Biochemist: The target is a DinB-like domain-containing protein from Acidobacteriota: MNPPAAAGGTGRIAMKYETIDEIYAGNEKARVRLKEVVATLPDETATALPEGEKWTVAQIVEHISMVDEGAMRICARLLRKAQEAGQAHDGKVVISDNFMQKGAEIAAIKIQAPDIVQPTGTKSIADSLAKLDEISVKLESMRDLFKSVDGTELKFPHPFFGDISAHEWLTLKGGHERRHTKQIENVLAKIK

The starting design is a 78-residue minibinder: LKKYYNANELLGVWQIQEEEDGKIYSYMMFVTPEDDAINVKIVEDNGILIVEVKLRTDDGVESETMDYEDFKEKFGVN

Where do they meet?

Structural biologist: The binder's strands lie against a target helix bearing M66, G70, R73 and R77, and against target loops spanning I109 to V117 and F156 to F160. Every structure and outcome here is computed, and no binding has been measured.

Biochemist: What does the mutant with G12S in strand 1 and M29W in strand 2 do?

Structural biologist: It ranks lower than the start, which remains the incumbent, our best so far. Binder G12 grazes target M66 and V117, while M29 nestles among target I74, F156, P159 and W169. Both replacements add bulk and may crowd the interface, but the mutant cannot be placed reliably.

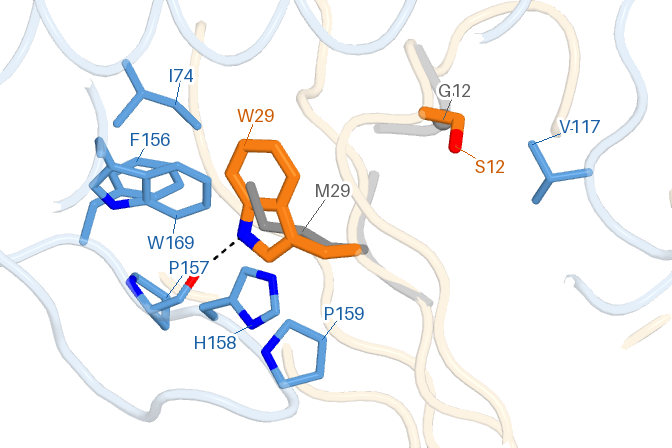
G12S and M29W near target I74, V117 and W169, with old side chains gray, new ones orange and target residues blue. These views use one predicted model apiece and draw its polar contacts as dashes; the text counts only contacts that most of the models share.

Biochemist: And L11F, E44V and F71G?

Structural biologist: That mutant falls far behind in the prediction, with no dependable placement. Binder L11 normally touches target M66, E69 and R73, the helix residue F71 meets target I116, and E44 has no steady partner. Glycine removes a hydrophobic ring and could destabilize the helix, though any of these replacements might be responsible.

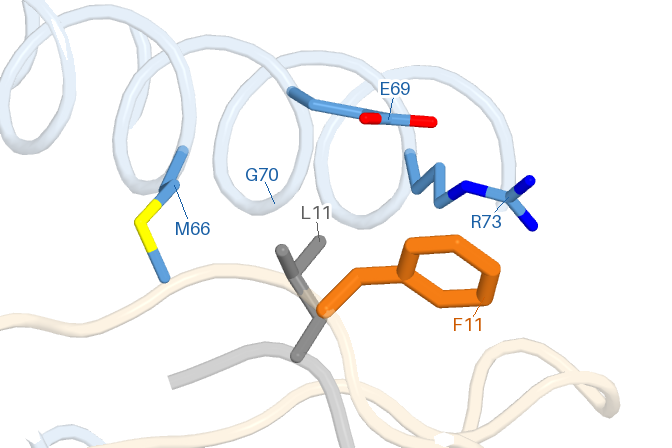
L11F beside target M66, E69 and R73.

Biochemist: What about Q15A, in strand 1?

Structural biologist: Computed binding goes up, making this the incumbent. Glutamine only brushes target V117, whereas alanine rests against it, perhaps because a small nonpolar group fits more closely. Binder V13 meanwhile loses target V67.

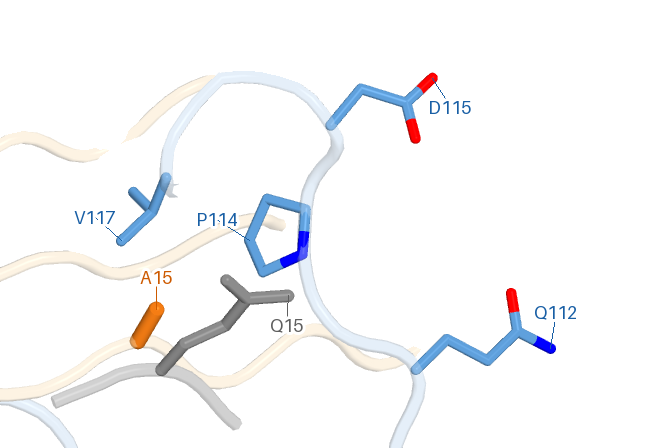
Q15A near target P114 and V117.

Biochemist: How does T32W, in strand 2, fare?

Structural biologist: It ranks far lower. Binder T32 has a backbone hydrogen bond with target R73. A bulky indole may disturb that approach, but the mutant's position is too uncertain to tell.

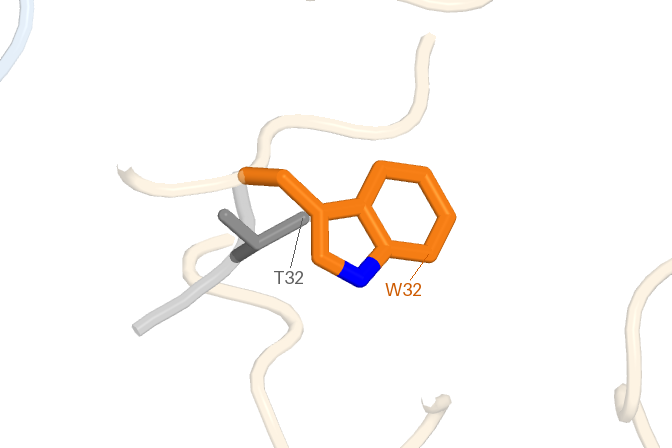
T32W, with no target residue near enough to draw.

Biochemist: And W14M, in strand 1?

Structural biologist: It is expected to be a weaker binder. Tryptophan spans target V67, H158, P159, W169, L172 and H176, while methionine reaches only H158 and P159. Binder A15 gains target A113, apparently too little compensation in this sequence.

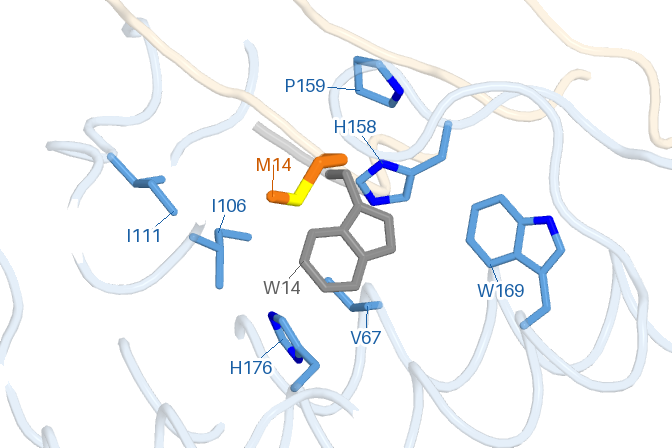
W14M among target V67, H158, P159 and W169.

Biochemist: What happens with I16L, Q17E and A37G together?

Structural biologist: Computed binding drops sharply. Binder L16 keeps target F160 but loses I106 and I111, and E17 retains target Q112. Binder A37 sits against target F156 and P157, whereas glycine merely skims F156. Thinner hydrophobic contact is a plausible cause, although no replacement is isolated.

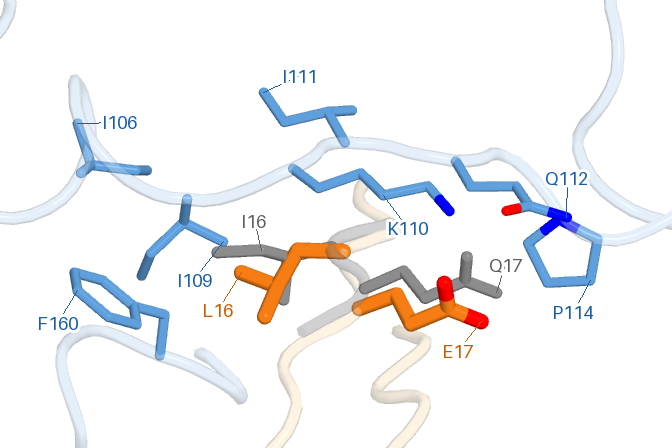
I16L and Q17E near target I106, I111, Q112 and F160.

Biochemist: How about W14V, A15Q and R56H?

Structural biologist: This mutant comes out ahead in the prediction and becomes the incumbent. The restored binder Q15 meets target P114 and hydrogen-bonds to the backbone of V117, which alanine's side chain cannot do. Yet binder V14 keeps only target H158 and P159, H56 retains target P157 without arginine's salt bridge to D163, and binder L11 loses target R73. The hydrogen bond may help, but the contacts don't fully explain the gain. Tryptophan at binder position 14 is evidently dispensable in this combination.

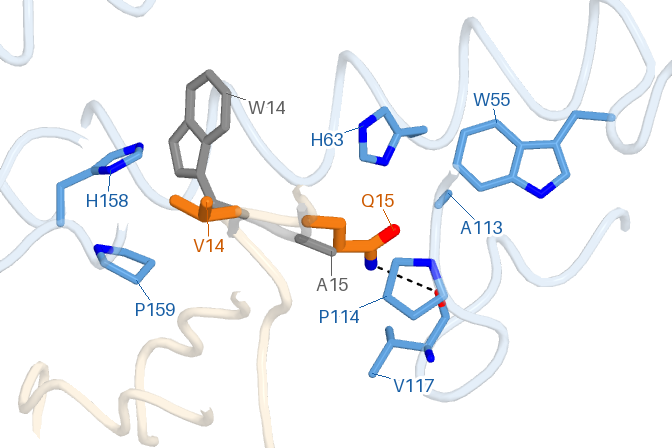
W14V and A15Q near target P114, V117, H158 and P159.

Biochemist: What does V31L do in strand 2?

Structural biologist: It ranks higher and is carried forward. Valine touches only target I74, while leucine also reaches G70, R73 and F156. Its extra carbon seems to fill space between the target's helix and loop.

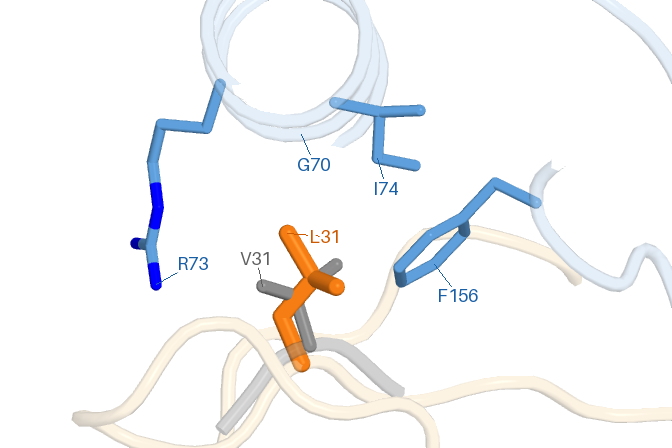
V31L among target G70, R73, I74 and F156.

Biochemist: And V13W, in strand 1?

Structural biologist: Computed binding goes down. Tryptophan adds target V67, I74 and W169 to valine's contact with G70. However, binder V14 loses target H158 and P159, and Q15 loses target H63, suggesting that the ring pushes its neighbors away.

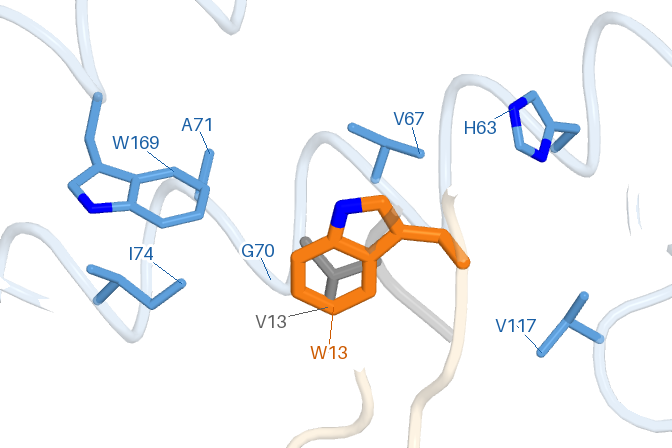
V13W beside target V67, G70, I74 and W169.

Biochemist: What about Y27M, in strand 2?

Structural biologist: The ranking is about level, so tyrosine stays. Either side chain covers target P159 and F160, although binder Q15 loses target H63 in the mutant. Nonpolar surface appears sufficient here, with or without a ring.

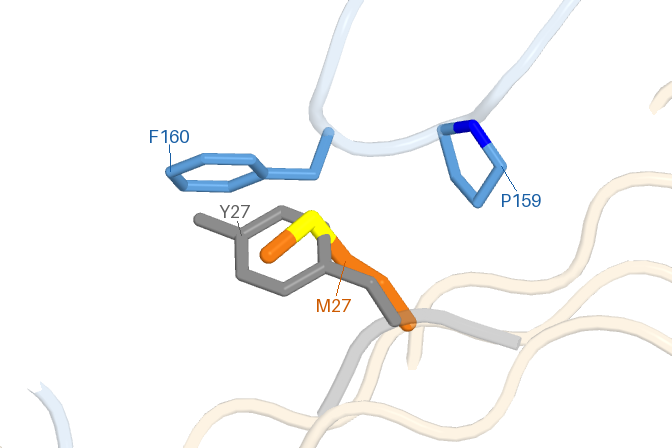
Y27M against target P159 and F160.

Biochemist: And Q17M, in strand 1?

Structural biologist: Computed binding is essentially unchanged, and the incumbent stands. Both residues lie against target Q112, so glutamine's amide probably contributes little.

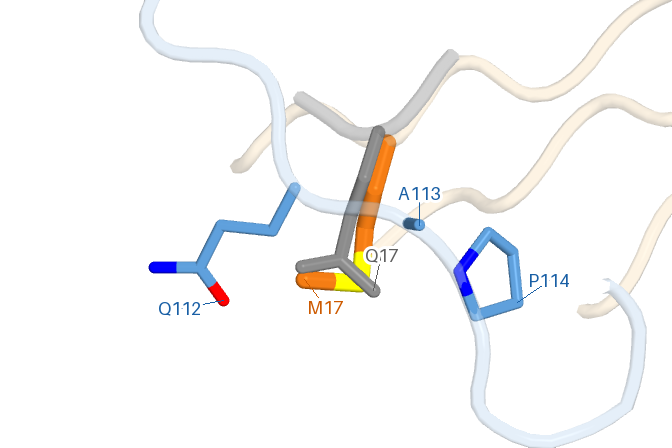
Q17M near target Q112 and P114.

Biochemist: How does L49K, in strand 4, compare?

Structural biologist: It is expected to be a stronger binder and takes over as incumbent. Neither residue touches the target steadily, so contacts offer no explanation. Lysine might suit solvent exposure or the surrounding charges better.

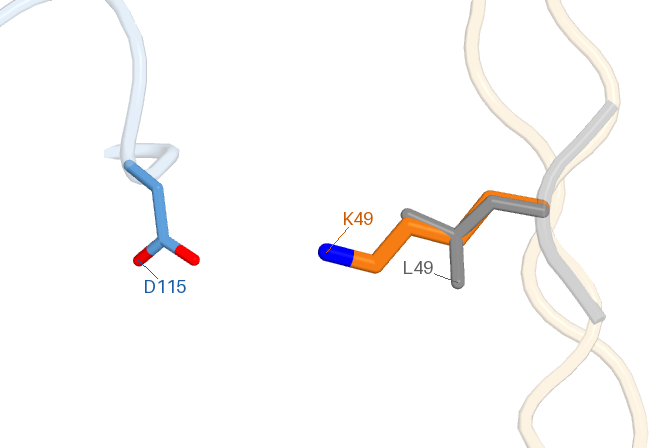
L49K with target D115.

Biochemist: What follows from V14I, I16F and M28Y?

Structural biologist: That mutant ranks lower. Binder I14 adds target W169, F16 trades target I111 for I106, and Y28 loses target V117. Binder Q15, S26 and Y68 also lose contacts with target V117, P114 and I116, respectively. The larger side chains may collectively loosen the fit along that loop.

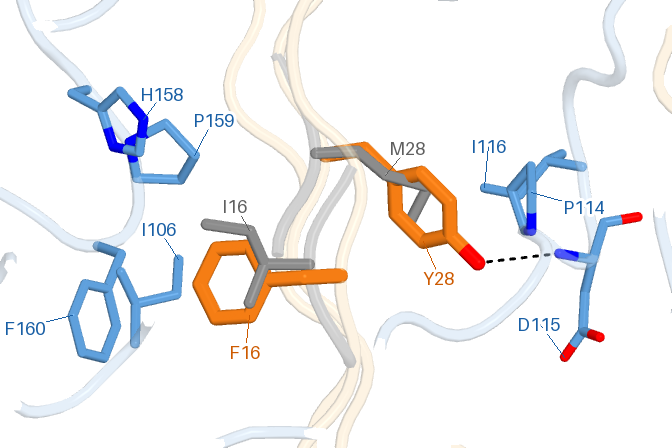
I16F and M28Y near target I106, P114, I116 and F160.

Biochemist: And I16F with E18D and M28L?

Structural biologist: It comes out behind in the prediction. Binder F16 exchanges target I111 for I109, the shorter D18 loses target I109, and L28 keeps target V117 but gives up P114 and I116. The whole binder shifts, gaining contacts such as a salt bridge from its E9 to target R73, while its L11 leaves target M66 and E69. Both mutants containing I16F trail, but neither tests it alone.

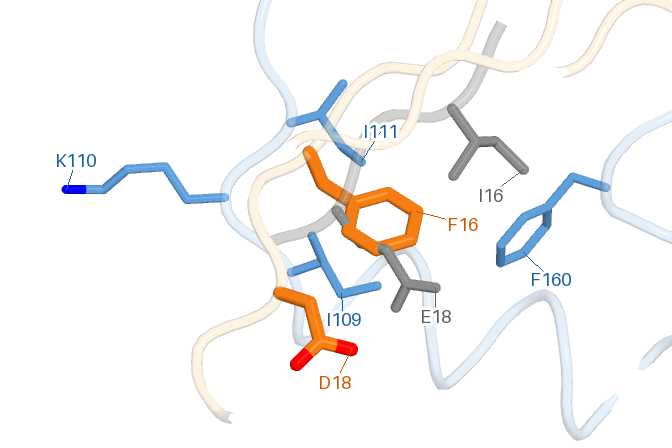
I16F and E18D near target I109, I111 and F160, with the old binder overlaid on the new pose.

Biochemist: What about A7L, in a loop, with E18K, in strand 1?

Structural biologist: Computed binding rises, and both replacements are kept. Binder K18 preserves the contact with target I109, adds F160 and forms a salt bridge with E105. Lysine's long nonpolar stem and positive tip plausibly suit this mixed patch. Binder position 7 goes from no steady contact to grazing target V117, so its share is unresolved.

Elsewhere, binder N39 gains a hydrogen bond to the backbone of target P157. Against that, binder E20 approaches the like-charged target E105, Q15 loses its hydrogen bond to target H63 and its packing against V117, and binder S26 leaves target P114.

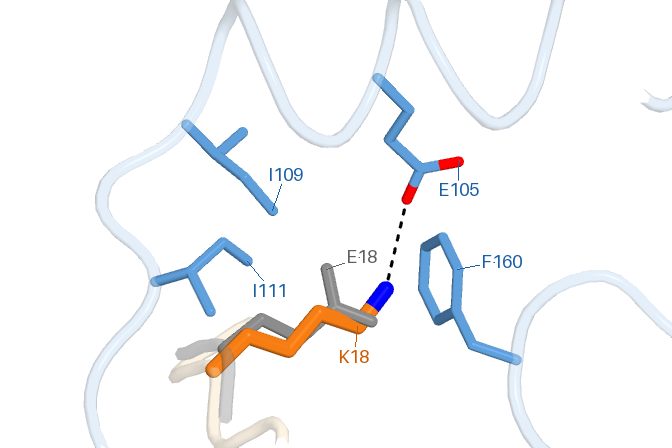
E18K among target E105, I109 and F160.

Biochemist: And A37W with H56L, in strands 3 and 4?

Structural biologist: It ranks far below the incumbent. Binder W37 keeps target F156 but swaps P157 for I74, while binder L56 adds target F156. Binder L31 loses target G70, I74 and F156, so tryptophan may be intruding on space that leucine already fills.

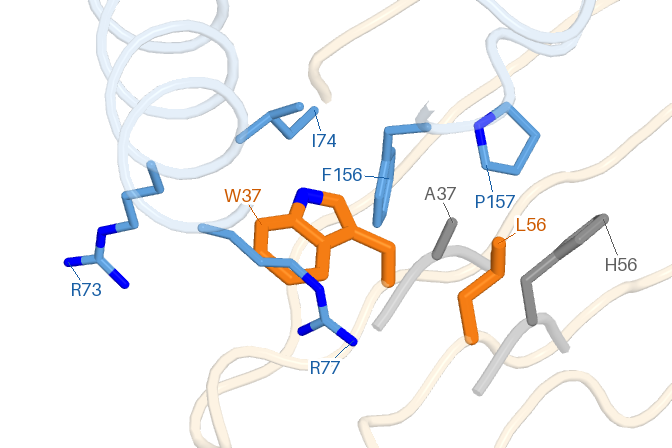
A37W and H56L near target I74, F156 and P157.

Biochemist: Which design is best overall?

Structural biologist: The one carrying A7L, W14V, E18K, V31L, L49K and R56H. It ranks far above the start and has a confidently predicted interface: LKKYYNLNELLGVVQIQKEEDGKIYSYMMFLTPEDDAINVKIVEDNGIKIVEVKLHTDDGVESETMDYEDFKEKFGVN

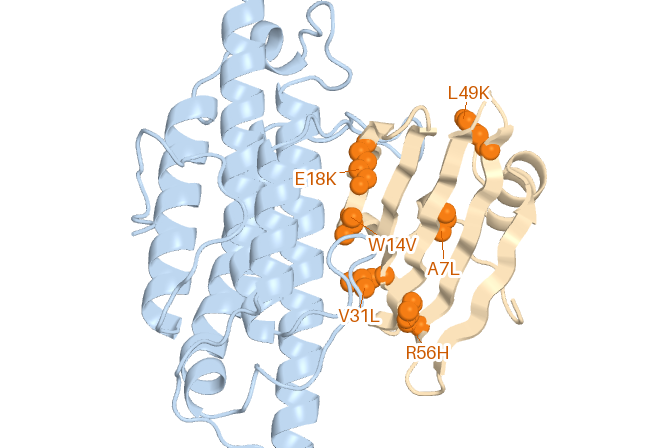
The final complex, with the target pale blue, the binder pale orange and side chains differing from the start as orange spheres.

Biochemist: So what does this target want from a binder?

Structural biologist: The predictions favor strands with closely fitting nonpolar side chains. Binder L11, V13 and L31 meet the target helix, while binder V14, I16, M29, a small A37 and tyrosine or methionine at 27 cover the target's F156 to F160 loop. Binder M28, F30 and F71 cover target I116 and V117.

Around these, they favor complementary polar groups: binder K18 opposite target E105, binder D35, D36 and D58 facing the target's basic R73, R77 and K81, and hydrogen bonds at binder Q15, T32 and N39. They disfavor tryptophan at binder 13 or 32, and combinations that put it at 29 or 37, put glycine at 37 or 71, or alter 16 and 28 together. Extra bulk appears useful where it fills a gap without displacing neighboring contacts.